# Nanobody recognition of an HPt domain-containing protein

The target was an HPt domain-containing protein from Planctomycetales: MSELTVMRGYVYSSLGTDLDLGELVELFVSEIPARVAKLEEAWDSRDWDSLGRAAHQLKGAAGSYGFEELTPSLRKLDHSVRMEKPEEEIDEALAEARELCSRVRASGPE

The starting binder was a nanobody, numbered here sequentially along its chain: DVQLQASGGGSVQAGGSLRLSCVASQNISDNNATGWYRQVPGSQRERVALILLDVTLYAGSVEGRFTISRDNAKNSIYLQMNNLKPEDSAVYYCRAFVGESYWGQGTQVTVSS

Folding the sequences together gives this model.
């Protein structure tokens, strides 16, 4: 069940199998907890401008580092803040993004 | 489809500095991984520095002495090499990842003691 294992397990970078890029991806992954913490801090203070900027920046970085699976959730978060959606909707999008980010890994199953 | 032109090599004494440049024929943004590699005759090409967005990676032997950077307005990638040592002598190549990997022509760096 390799597809189900990947879908239910960790989120891997499409760049992680390149010998040179893999280490760069590892560095990005090591910074993800700090980036998620920025999202949570902005949410806790209801600083929508900071939350939107951080979500937008993480969305772009995730795509560039080959974590395309994160893009829909981060786009939803970015969009919900920019469109001034209800706080419940923003919170749901943040929770989804946080959960996916917690499962991110640089290298995947071989 | 992407052509890279490396330049800025030369001869310097140990302790000196050089700045390498690499100009791309197409727009290359911060979203494209780019880097510098070097090779001495008879050896495999080795990674010196990579950059993607705001994350950089350096070979341990050059960390603290070399700095990779970009100038998007000039479509250029740079390697500032300070405190050069004889073991830094090599042909230096730039590399860009735009869908696939592209390499520049080499530029020779020679560091004499």

All structures and changes in binding were predicted by computation, and none was measured.

## CDR2 and the surrounding interface

According to the structural model, Leu52Phe/Phe97Val greatly decreased binding. In the parent sequence, Leu52 of CDR2 lay against the target's Leu24, Ser64 and Tyr65 and hydrogen-bonded to Tyr65 through its backbone, while Phe97 of CDR3 covered the target's Leu21. The candidate could not be placed reliably, and the mutations' effects could not be separated.

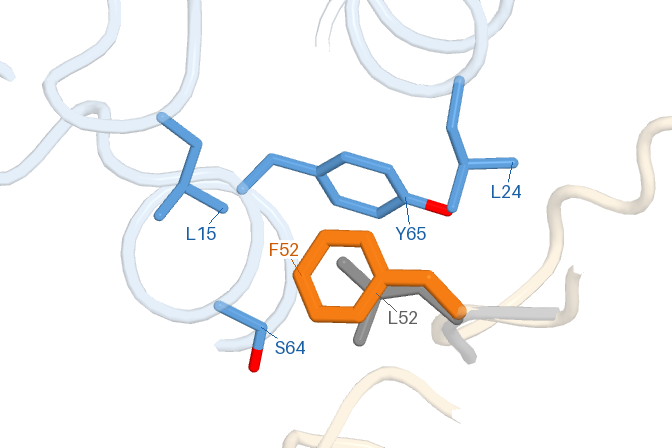
Leu52Phe laid onto the parent's pose, with the old side chain gray, the new one orange and target Leu15, Leu24, Ser64 and Tyr65 blue. The close-ups each come from a single predicted structure, whose polar contacts are dashed; a bond that most other predictions lack is treated as absent in the text.

The CDR2 pair Leu50Met/Val55Leu kept predicted affinity about unchanged. Met50 still touched the target's Asp20 and also reached its Leu24. Val55 had rested on target Leu24, Leu27 and Tyr65, and the longer leucine exchanged Leu24 for Phe28 and Glu31. This wider hydrophobic reach brought no evident benefit, and the parent stayed.

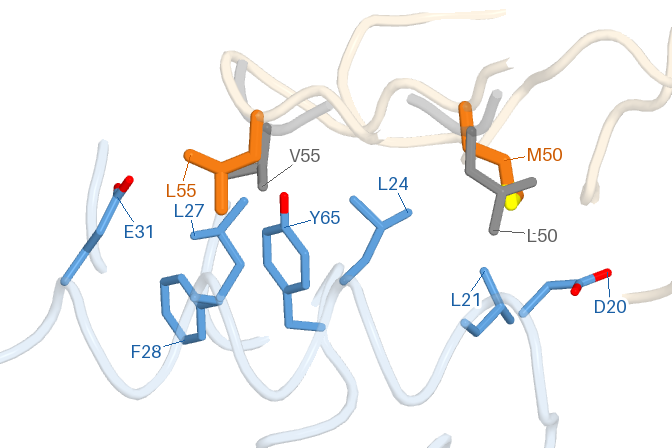
Leu50Met and Val55Leu with target Asp20, Leu24, Leu27, Phe28, Glu31 and Tyr65.

The binder with Leu52Tyr was predicted to fall far short of the parent sequence. No dependable pose emerged to compare with leucine's fit against target Leu24, Ser64 and Tyr65. A rigid aromatic ring may have been the wrong shape for that space.

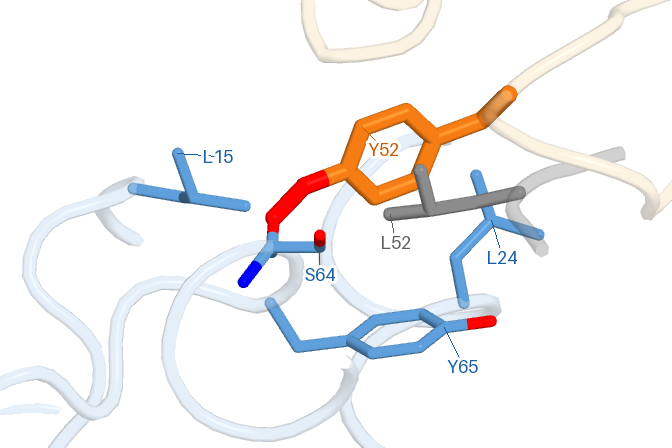
Leu52Tyr with target Leu15, Leu24, Ser64 and Tyr65.

In the model, Val55Phe/Arg95Asn decreased binding. Phe55 left the target's Leu24 and reached its Phe28 and Glu31, much as leucine had. In CDR3, neutral Asn95 gave up arginine's salt bridge to target Asp20 and found no lasting partner. The missing charge was a plausible cause, although the ring could also have contributed.

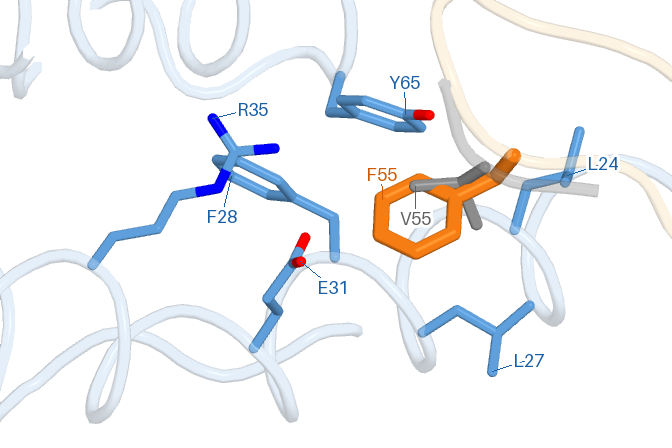
Val55Phe with target Leu24, Leu27, Phe28, Glu31, Arg35 and Tyr65.

Ile51Leu/Leu57Gln, both in CDR2, lowered predicted affinity. Ile51 had only grazed the target's Leu24, and Leu51 made no stable contact. Leu57 had spanned target Glu23, Leu24 and Leu27, whereas polar glutamine retained only Leu27. The pose shifted, breaking the hydrogen bonds from binder Asn31 to target Ser64 and from framework Tyr37 to target Asp20. Leu57 may have helped seat the binder, but it was never changed alone.

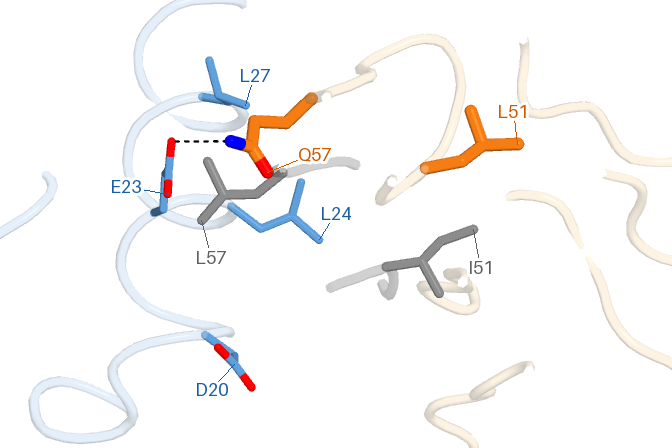
Ile51Leu and Leu57Gln with target Asp20, Glu23, Leu24 and Leu27.

The candidate with Leu52Tyr/Arg95His greatly underperformed the parent in the prediction. It had no trustworthy pose in which to follow the former contacts with target Tyr65 and Asp20. Leu52Tyr alone had already caused a large loss, so little could be learned about His95. The starting sequence remained the parent.

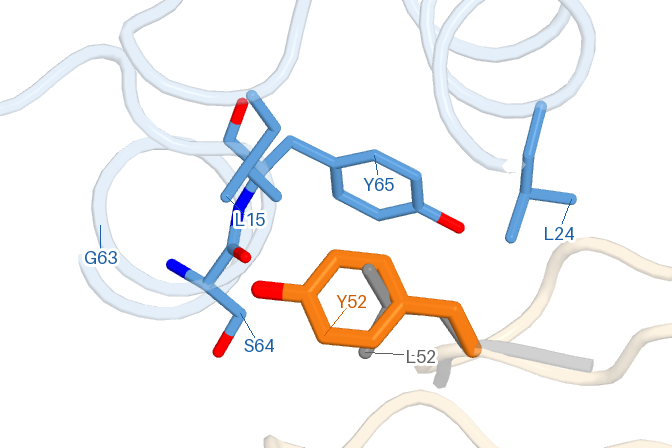
Leu52Tyr laid onto the parent's pose, with target Leu15, Leu24, Gly63, Ser64 and Tyr65.

## CDR1 and CDR3

According to the model, Asn31Ser/Phe97His increased binding, and this candidate became the parent sequence. In CDR1, the shorter Ser31 preserved the hydrogen bond to target Ser64, while His97 kept a ring, now more polar, against target Leu21. Binder Leu50 and Arg95 gained packing on target Leu24 and Leu21, respectively, though binder Asp54 lost its salt bridge to target Arg35. Closer seating might explain the gain, but neither mutation could be credited individually.

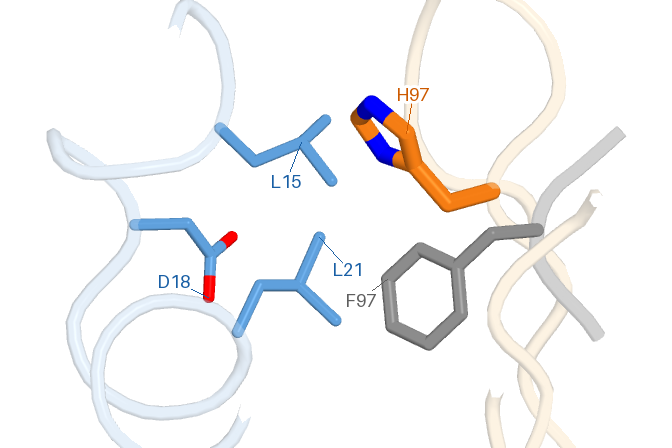
Phe97His with target Leu15, Asp18 and Leu21.

The charge reversal Arg95Glu lowered predicted affinity. In the new parent, Arg95 formed salt bridges with the target's Asp18 and Asp20 and lay along its Leu21. Glutamate held none of these contacts and was probably repelled by the aspartates. The return of the bridge from binder Asp54 to target Arg35 did not compensate.

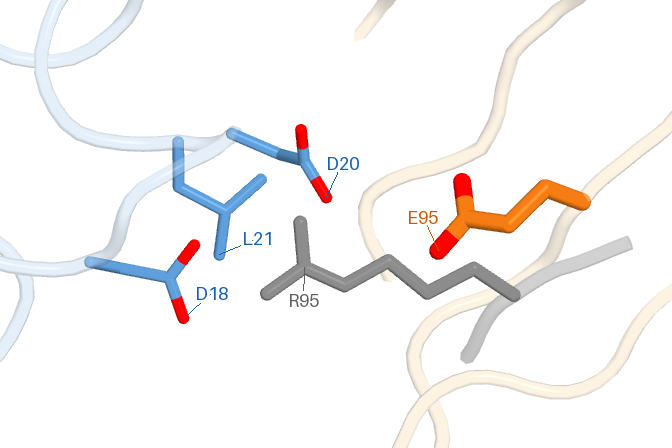
Arg95Glu with target Asp18, Asp20 and Leu21.

## CDR2 near the target's Tyr65 and Leu27

The binder with Leu52Phe was predicted to underperform the parent sequence. The ring still touched target Leu24, Ser64 and Tyr65, but the backbone hydrogen bond to Tyr65 disappeared, as did the bond from binder Ser31 to target Ser64. Accommodating the extra bulk apparently disturbed the polar contacts.

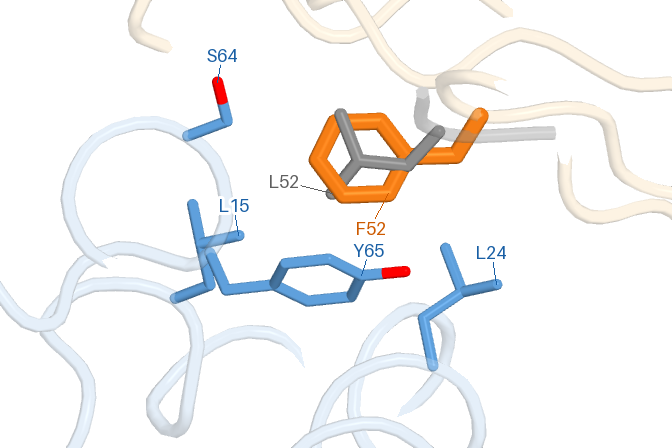
Leu52Phe with target Leu15, Leu24, Ser64 and Tyr65.

In the model, Thr56Ile left binding essentially unaffected. Thr56 had no persistent contact with the target, and isoleucine merely brushed its Leu27. The added hydrophobic surface probably had too little to bury against, and the mutation was not retained.

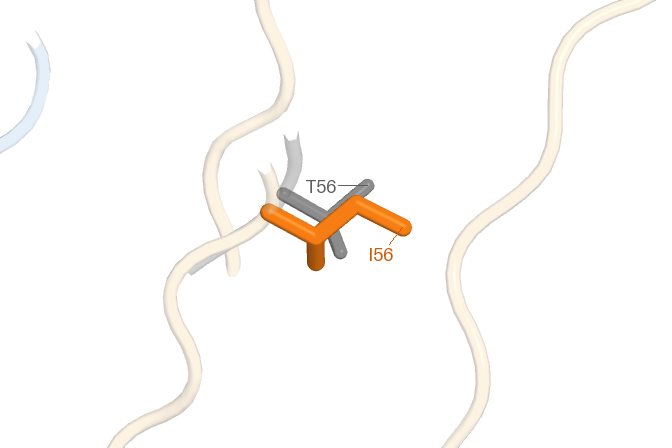
Thr56Ile, with no target residue close enough to be drawn.

Leu52Val sharply lowered predicted affinity and left the pose uncertain. Valine, shorter and branched nearer the backbone, may have been unable to fill leucine's place against target Leu24, Ser64 and Tyr65. Since larger residues had also fared poorly, the position seemed to need a particular shape as well as hydrophobicity.

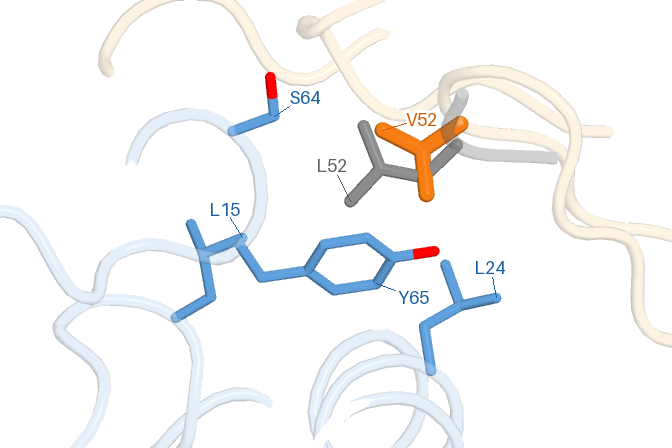
Leu52Val laid onto the parent's pose, with target Leu15, Leu24, Ser64 and Tyr65.

## CDR1 at the target's Ser64

The candidate with Ser31Leu trailed the parent in predicted binding. Serine had hydrogen-bonded to the target's Ser64, whereas leucine, lacking a polar group, hardly touched it. A specific interaction was thus lost with almost no packing in return.

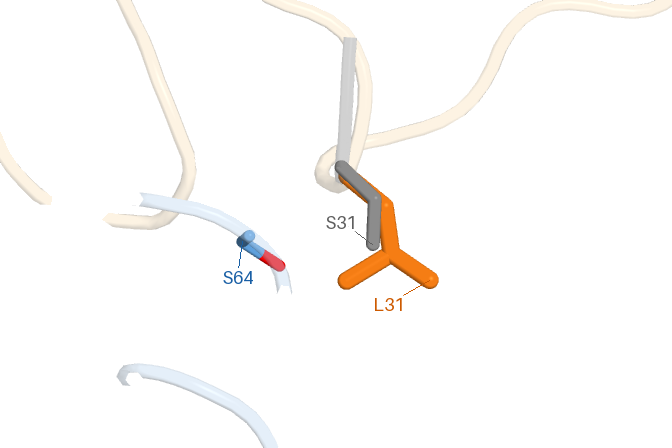
Ser31Leu with target Ser64.

According to the model, Ser31Phe decreased binding. The ring did settle against the target's Gly60 and Ser64, but it could not reproduce serine's hydrogen bond. Together with the leucine result, this suggested that the polar bond mattered more here than contact area.

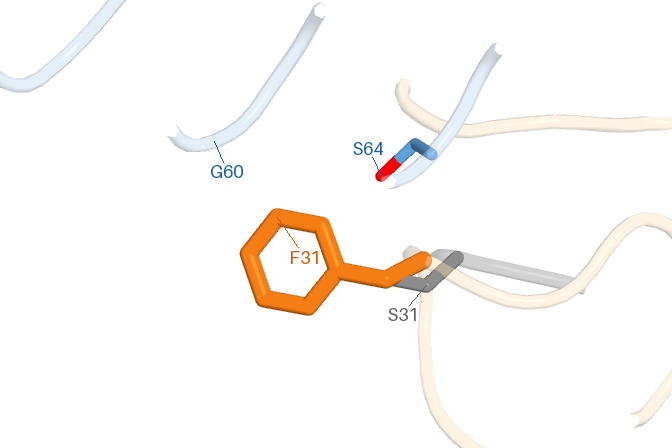
Ser31Phe with target Gly60 and Ser64.

## Along the target's Asp20 to Glu31 helix

Val55Asn greatly raised predicted affinity and was carried into the parent sequence. Valine had been resting on target Leu24 and Leu27. Asparagine kept the Leu27 contact and formed hydrogen bonds with target Glu31 and Tyr65, while binder Leu52 lost its packing on target Leu24. Leucine and phenylalanine had reached the same Glu31 and Tyr65 without being able to bond to them, so the amide's polar pairing was the likely source of the gain.

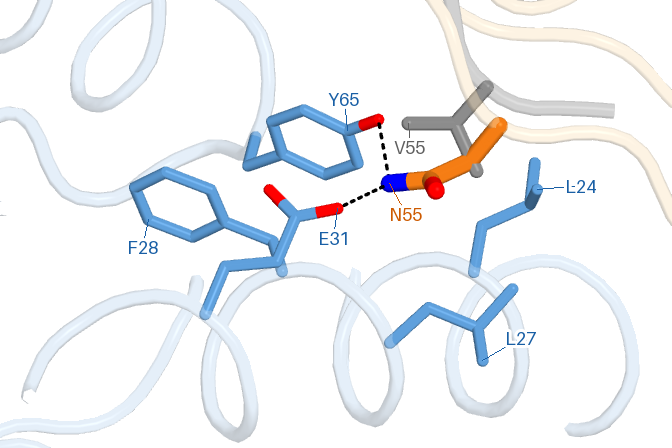
Val55Asn with target Leu24, Leu27, Phe28, Glu31 and Tyr65.

The binder with Ser31Arg/Leu50Tyr was predicted to bind far more weakly than this parent. Arg31 touched the target's Ser64 without serine's hydrogen bond. Tyr50 kept leucine's contacts with target Asp20 and Leu24 and extended to Leu21, which binder Arg95 no longer packed against. The lost bond, crowding by tyrosine or both could have been responsible.

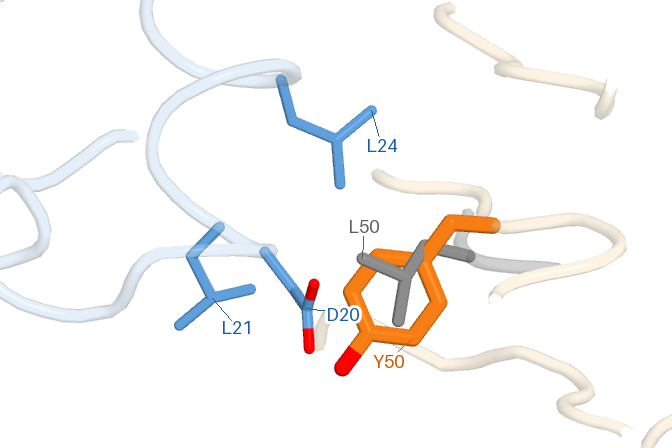
Leu50Tyr with target Asp20, Leu21 and Leu24.

In the model, Ala33Ser/Thr56Ser decreased binding, and the parent was kept. Before and after, CDR1 position 33 only skimmed the target's Leu21 and Leu24, and position 56 its Leu27. Binder Arg95 again lost its packing on target Leu21, but the contacts offered no clear explanation.

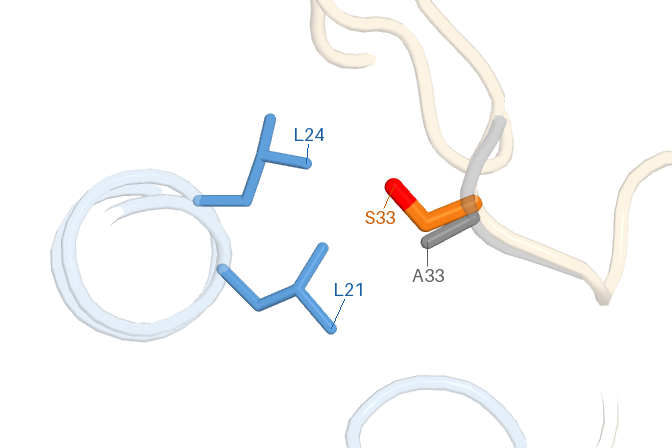
Ala33Ser with target Leu21 and Leu24.

## The interface as a whole

The best design carried Asn31Ser/Val55Asn/Phe97His and was predicted to bind far better than the starting nanobody, with a confidently modelled interface: DVQLQASGGGSVQAGGSLRLSCVASQNISDSNATGWYRQVPGSQRERVALILLDNTLYAGSVEGRFTISRDNAKNSIYLQMNNLKPEDSAVYYCRAHVGESYWGQGTQVTVSS

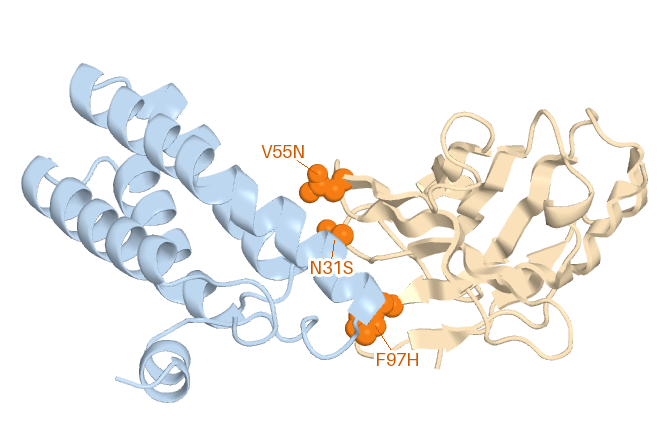
The final complex, with the target pale blue, the binder pale orange and the side chains that differ from the start as orange spheres.

The predictions favored a hydrophobic CDR2 surface bordered by well-matched polar groups. Binder Leu52 and Leu53 covered the target's Ser64 and Tyr65, while binder Leu50 and Leu57 lay against the helix bearing its Leu24. Position 52 preferred leucine, with its backbone bond to target Tyr65, over every replacement tried. The clearest gain came from a small amide at position 55 that could bond to target Glu31 and Tyr65, and position 31 favored a small hydrogen-bonding side chain facing target Ser64.

The target's acidic patch favored positive partners. In the best design, binder Arg95 paired with target Asp18, framework Arg47 paired with target Asp20 and Glu23, and framework Tyr37 hydrogen-bonded to target Asp20. Binder His97 supplied a ring against target Leu15 and Leu21. The framework residues and Leu53 were never varied, so their roles rested on modelled contacts alone.

The predictions argued against aromatic residues or valine at position 52, large hydrophobic residues at 31 and negative charge at 95. Less certainly, because they were tested only in pairs, they also disfavored tyrosine at 50 and glutamine at 57.